The binder covered a largely helical surface of an anti-sigma factor antagonist from Actinomycetota, where nonpolar side chains lay among serines, arginines and neighboring loops. Every structure, and every gain, loss or absence of change described here, was estimated by computation rather than measured.

Target sequence: MKRACDANITLVTADKHLRIDLRTEQDRVVLALHGELDLVGAPLLQSEIESAPVEAAPLIVLDLEDLQFIDSSGLRVILSTHERARERGQGFALTRGSHQVQRLLSIAGVSGHLQILGSPDELLAPGQKG

Starting minibinder, 89 residues: PSSISREELIRILEEAKRSVRRFPIDIQKINRVVAYTEDDEVAAVLTKYLLAAHKIKDIGPDDPEAARRIAEELAREIDKVLEELRRRQ

Each design introduced mutations into the baseline, the best binder up to that point, and was compared with it.

## Design 1: Positions 40 and 43

D40→W and A43→V, both in helix 3, decreased predicted affinity. D40 had formed a salt bridge with target R103, while A43 grazed target R103 and I107. The variant could not be placed reliably, perhaps because tryptophan cannot replace the charge pair, although valine may have contributed.

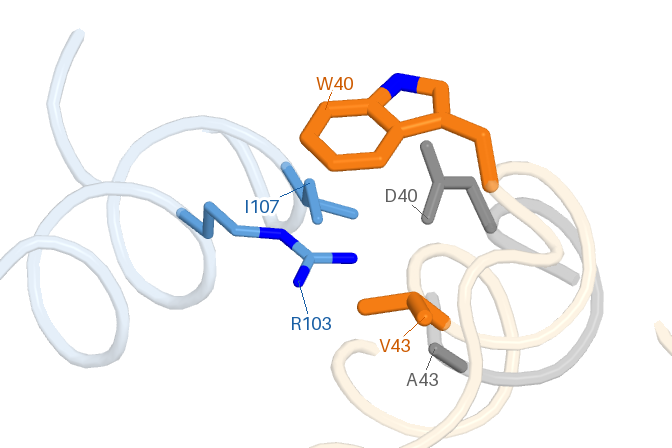
D40→W and A43→V near target R103 and I107, with old side chains gray, new ones orange and target residues blue. Throughout, dashed lines are the polar contacts of just the one model drawn; the text goes by what most predictions agree on, which may be fewer bonds.

## Design 2: Positions 27 and 50

I27→L in helix 2 and L50→S in helix 3 gave a predicted loss. L50 had rested against target S72, whereas I27 made no lasting contact. The binding pose became uncertain, and neither mutation could be singled out.

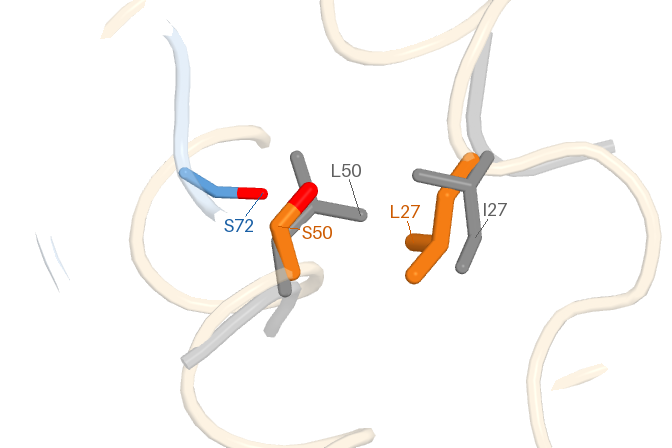
L50→S and I27→L, with target S72.

## Design 3: Position 34

V34→I in helix 2 was expected to hurt. V34 had hydrogen-bonded to target R103 through its backbone, which isoleucine shares, yet no dependable pose emerged. The extra methylene may not have fitted, but the contacts did not establish this.

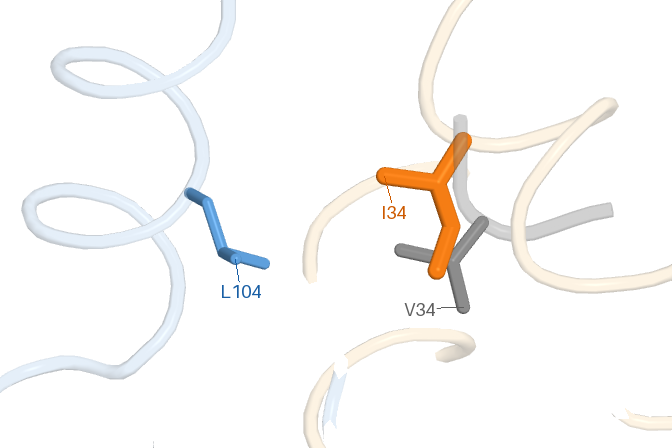
V34→I beside target L104.

## Design 4: Positions 47 and 74

T47→L in helix 3 and L74→I in helix 4 produced a large predicted gain. T47 had only brushed target L75, L104, I107 and A108; leucine nestled against these and target S72. Position 74 stayed off the interface, so better filling of this hydrophobic pocket was the likelier cause, though it was not isolated. Both mutations entered the baseline.

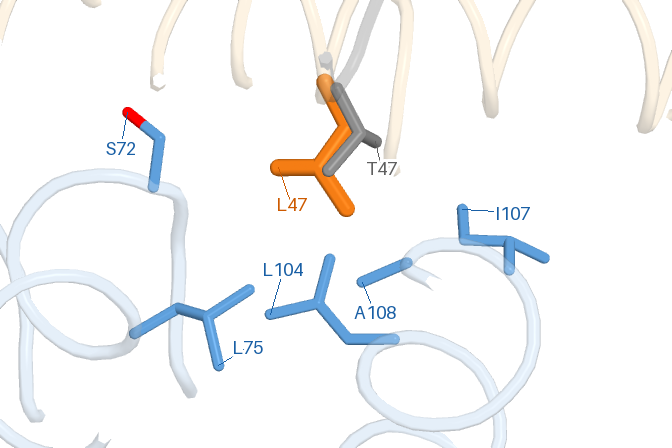
T47→L among target S72, L75, L104, I107 and A108.

## Design 5: Positions 31 and 54

With N31→L in helix 2 and H54→D in helix 3, predicted affinity decreased sharply. N31 had hydrogen-bonded to target D71 and S72, and H54 had lain against target R76 and hydrogen-bonded to it. Leucine cannot make side-chain hydrogen bonds and aspartate lacks histidine's ring; either might explain the unresolved pose.

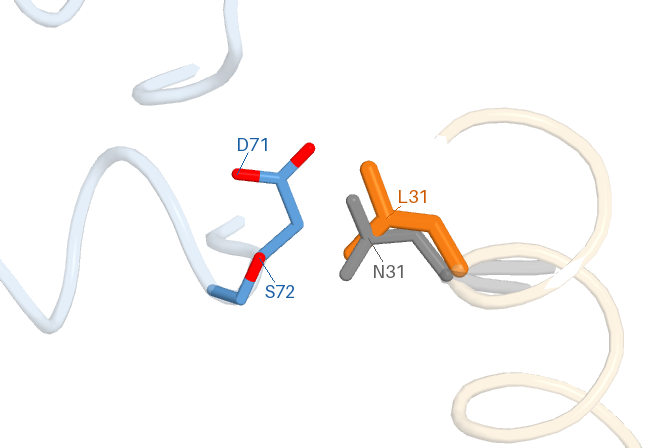
N31→L near target D71 and S72, with the variant laid onto the earlier design's pose.

## Design 6: Positions 43 and 51

A43→I and L51→S in helix 3 were expected to hurt substantially. L51 had pressed against target L75 and R76, and A43 had skimmed target R103 and I107. No convincing complex was obtained, plausibly because serine removed nonpolar surface or isoleucine crowded the interface.

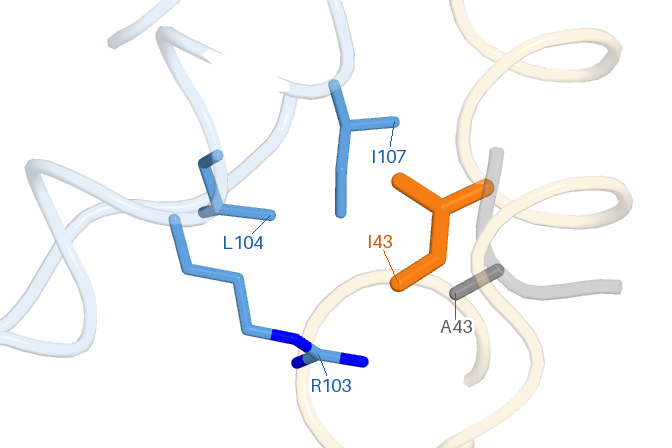
A43→I near target R103, L104 and I107.

## Design 7: Positions 28 and 51

A large predicted loss followed Q28→R in helix 2 and L51→T in helix 3. Q28 had made only glancing contact with target L39. The pose was again uncertain; shorter, more polar threonine probably covered target L75 and R76 poorly, but the added charge could also have mattered.

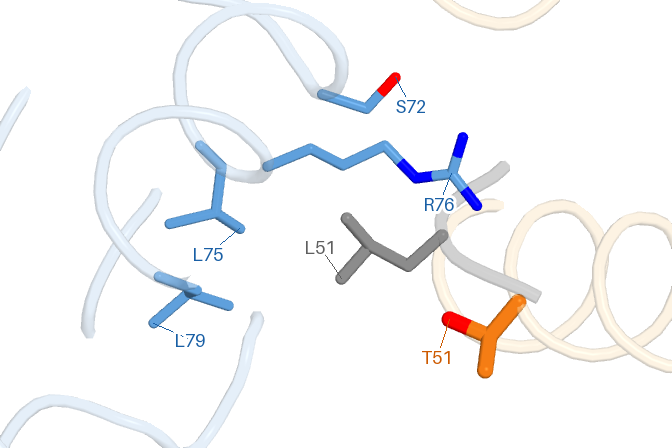
L51→T facing target S72, L75, R76 and L79.

## Design 8: Positions 35 and 43

A35→D in helix 2 and A43→G in helix 3 greatly decreased predicted affinity. Both alanines had sat at the fringe of target R103, A35 also near target F69 and A43 near target I107. The variant found no clear placement. Glycine may have loosened its helix, or aspartate may have been costly to bury.

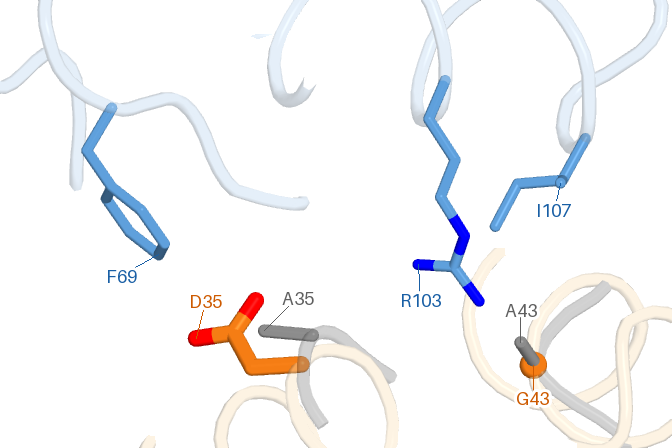
A35→D and A43→G near target F69, R103 and I107, with the variant laid onto the earlier design's pose.

## Design 9: Position 54

H54→L in helix 3 was expected to hurt. Leucine still leaned on target R76 but lost histidine's hydrogen bond to it, suggesting that nonpolar contact alone was insufficient here.

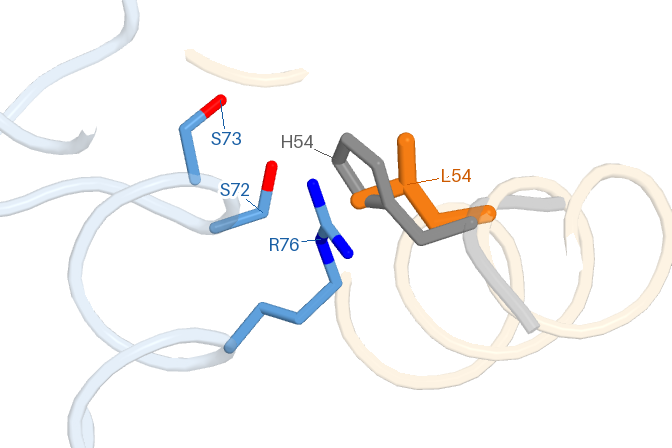
H54→L beside target S72, S73 and R76.

## Design 10: Position 51

L51→Y in helix 3 brought a large predicted loss. Tyrosine kept contact with target R76 but exchanged target L75 for L79. Since the smaller polar residues had also accompanied losses, a leucine-sized side chain able to cover target L75 appeared to suit this position.

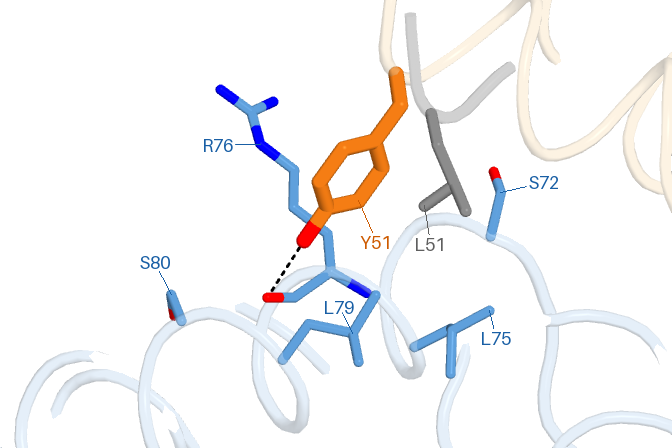
L51→Y with target S72, L75, R76, L79 and S80.

## Design 11: Position 47

Predicted affinity decreased steeply with L47→W in helix 3. Tryptophan reached target D71 but gave up target L104, and binder A44 lost contact with target I107. The indole was probably too bulky for the pocket and shifted the helix.

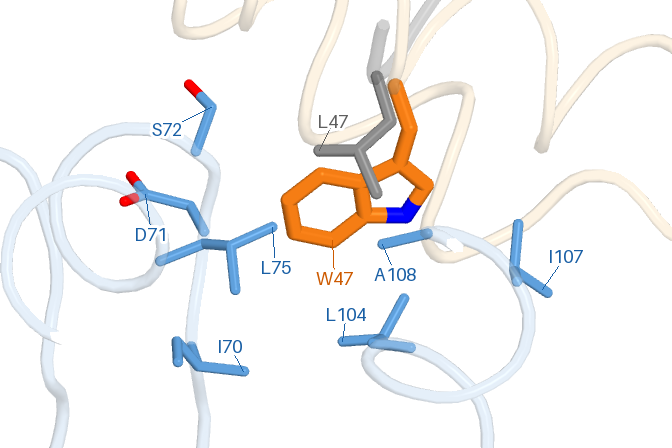
L47→W among target I70, D71, S72, L75, L104, I107 and A108.

## Design 12: Positions 31 and 47

N31→T in helix 2 and L47→F in helix 3 were expected to hurt considerably. The pose could not be trusted. Phenylalanine may have overfilled the pocket, as tryptophan seemed to, while threonine may have fallen short of asparagine's hydrogen bonds to target D71 and S72.

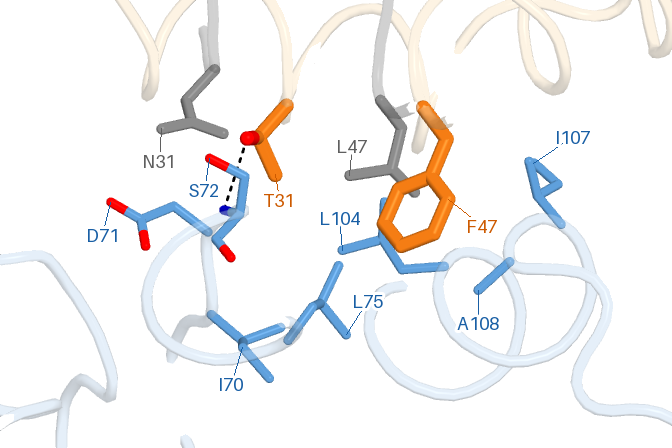
L47→F and N31→T with target I70, D71, S72, L75, L104, I107 and A108.

## Design 13: Position 31

N31→D in helix 2 was expected to help. Aspartate kept the hydrogen bonds to the side chain and backbone of target S72 and now also rested against that serine. It lost the bond to target D71, however, and brought like charges together. A carboxylate may have accepted the serine's hydrogen bonds well enough to compensate, though the contacts only partly explained the gain. D31 joined the baseline.

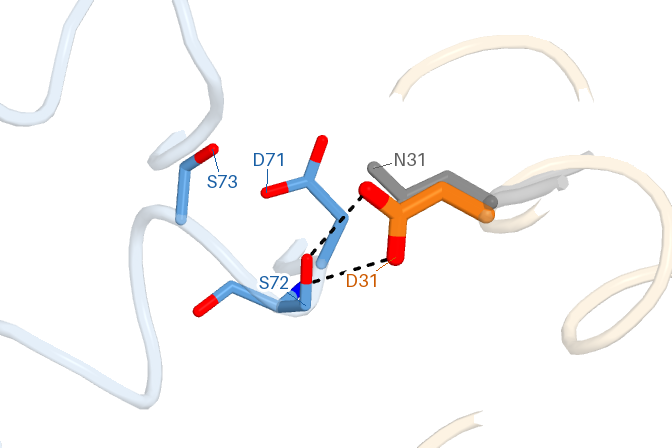
N31→D beside target D71, S72 and S73.

## Design 14: Positions 44 and 51

A44→F and L51→D in helix 3 led to a predicted loss. Phenylalanine kept alanine's contact with target I107, which binder A43 now also met, but aspartate engaged neither target L75 nor R76. Binder L50 parted from target S72, and binder D58 lost its salt bridge with target R76. This fitted a need for leucine at position 51, without excluding an effect of phenylalanine.

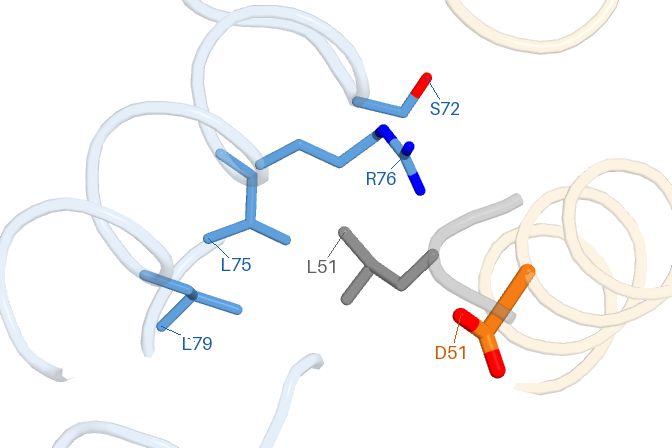
L51→D facing target S72, L75, R76 and L79.

## Design 15: Position 50

L50→T in helix 3 decreased predicted affinity. Threonine traded leucine's packing against target S72 for a hydrogen bond. As with the earlier serine, a hydroxyl here may not have repaid the cost of shedding water, and threonine is also a poorer helix former.

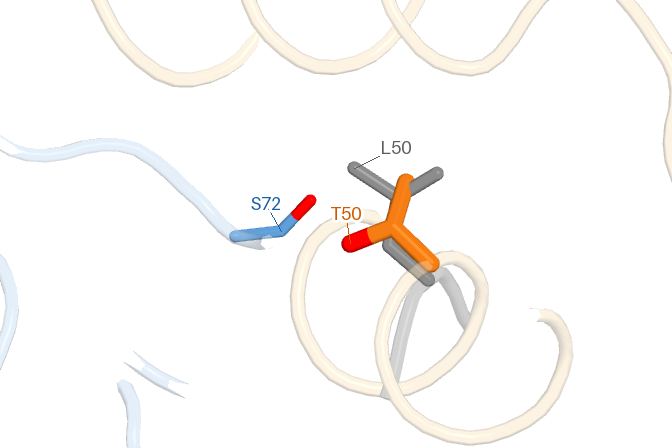
L50→T beside target S72.

## Design 16: Positions 50 and 67

L50→A in helix 3 and A67→I in helix 4 yielded a predicted gain. Alanine hardly reached target S72, position 67 remained away from the target, and binder H54 gained contact with target S73. A small side chain without a hydroxyl may have let helix 3 settle closer, or isoleucine may have steadied the fold. Both mutations were carried forward.

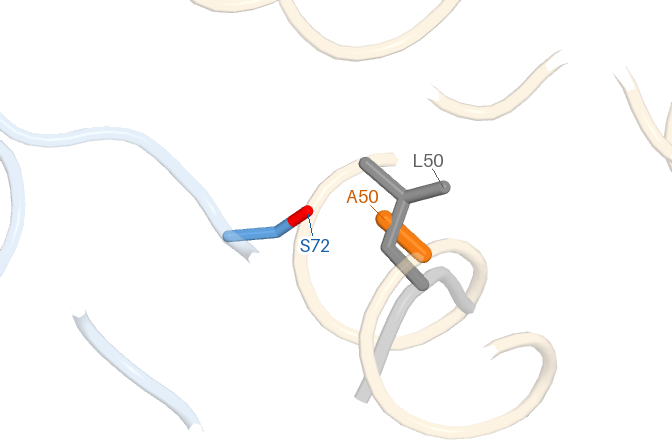
L50→A beside target S72.

## Design 17: Position 80

K80→E in helix 4 left predicted affinity essentially unchanged. Neither side chain engaged the target consistently, which probably explained why the charge reversal mattered little. The baseline kept K80.

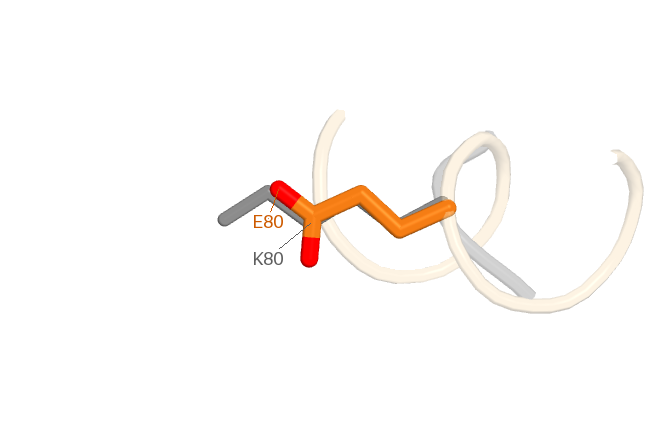
K80→E, with no target residue close enough to be drawn.

## The final binder and its target

Design 16 was the best overall, carrying N31→D, T47→L, L50→A, A67→I and L74→I. Its interface was modelled with confidence, and its predicted affinity was far above that of the starting binder.

Final sequence: PSSISREELIRILEEAKRSVRRFPIDIQKIDRVVAYTEDDEVAAVLLKYALAAHKIKDIGPDDPEAIRRIAEEIAREIDKVLEELRRRQ

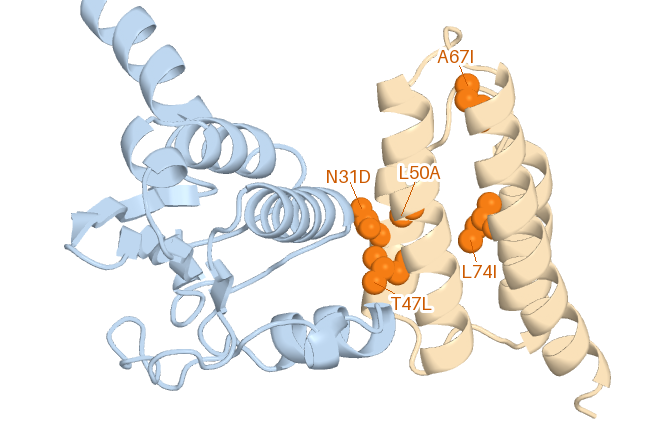
The final complex, with the target pale blue, the binder pale orange and side chains that differ from the start as orange spheres.

The predictions favored an aliphatic center on helix 3: binder L47 in the pocket of target L75, L104, I107 and A108, and binder L51 across target L75 and R76. Aromatic replacements at either position, and small polar ones at 51, accompanied predicted losses. At binder position 50, alanine was in the best design, whereas serine and threonine appeared only in poorer ones.

Around this center, the predictions favored polar partners. Binder D31 hydrogen-bonded to target S72 and was preferred to asparagine. Binder H54, preferred to leucine, finally hydrogen-bonded to target S72 and S73 while lying against target R76, which paired with binder D58. Target R103 was held by binder D40 and the backbones of binder V34 and T37. The models argued for preserving these contacts, for not enlarging V34 and, more tentatively because it was never mutated alone, for keeping alanine at binder position 43.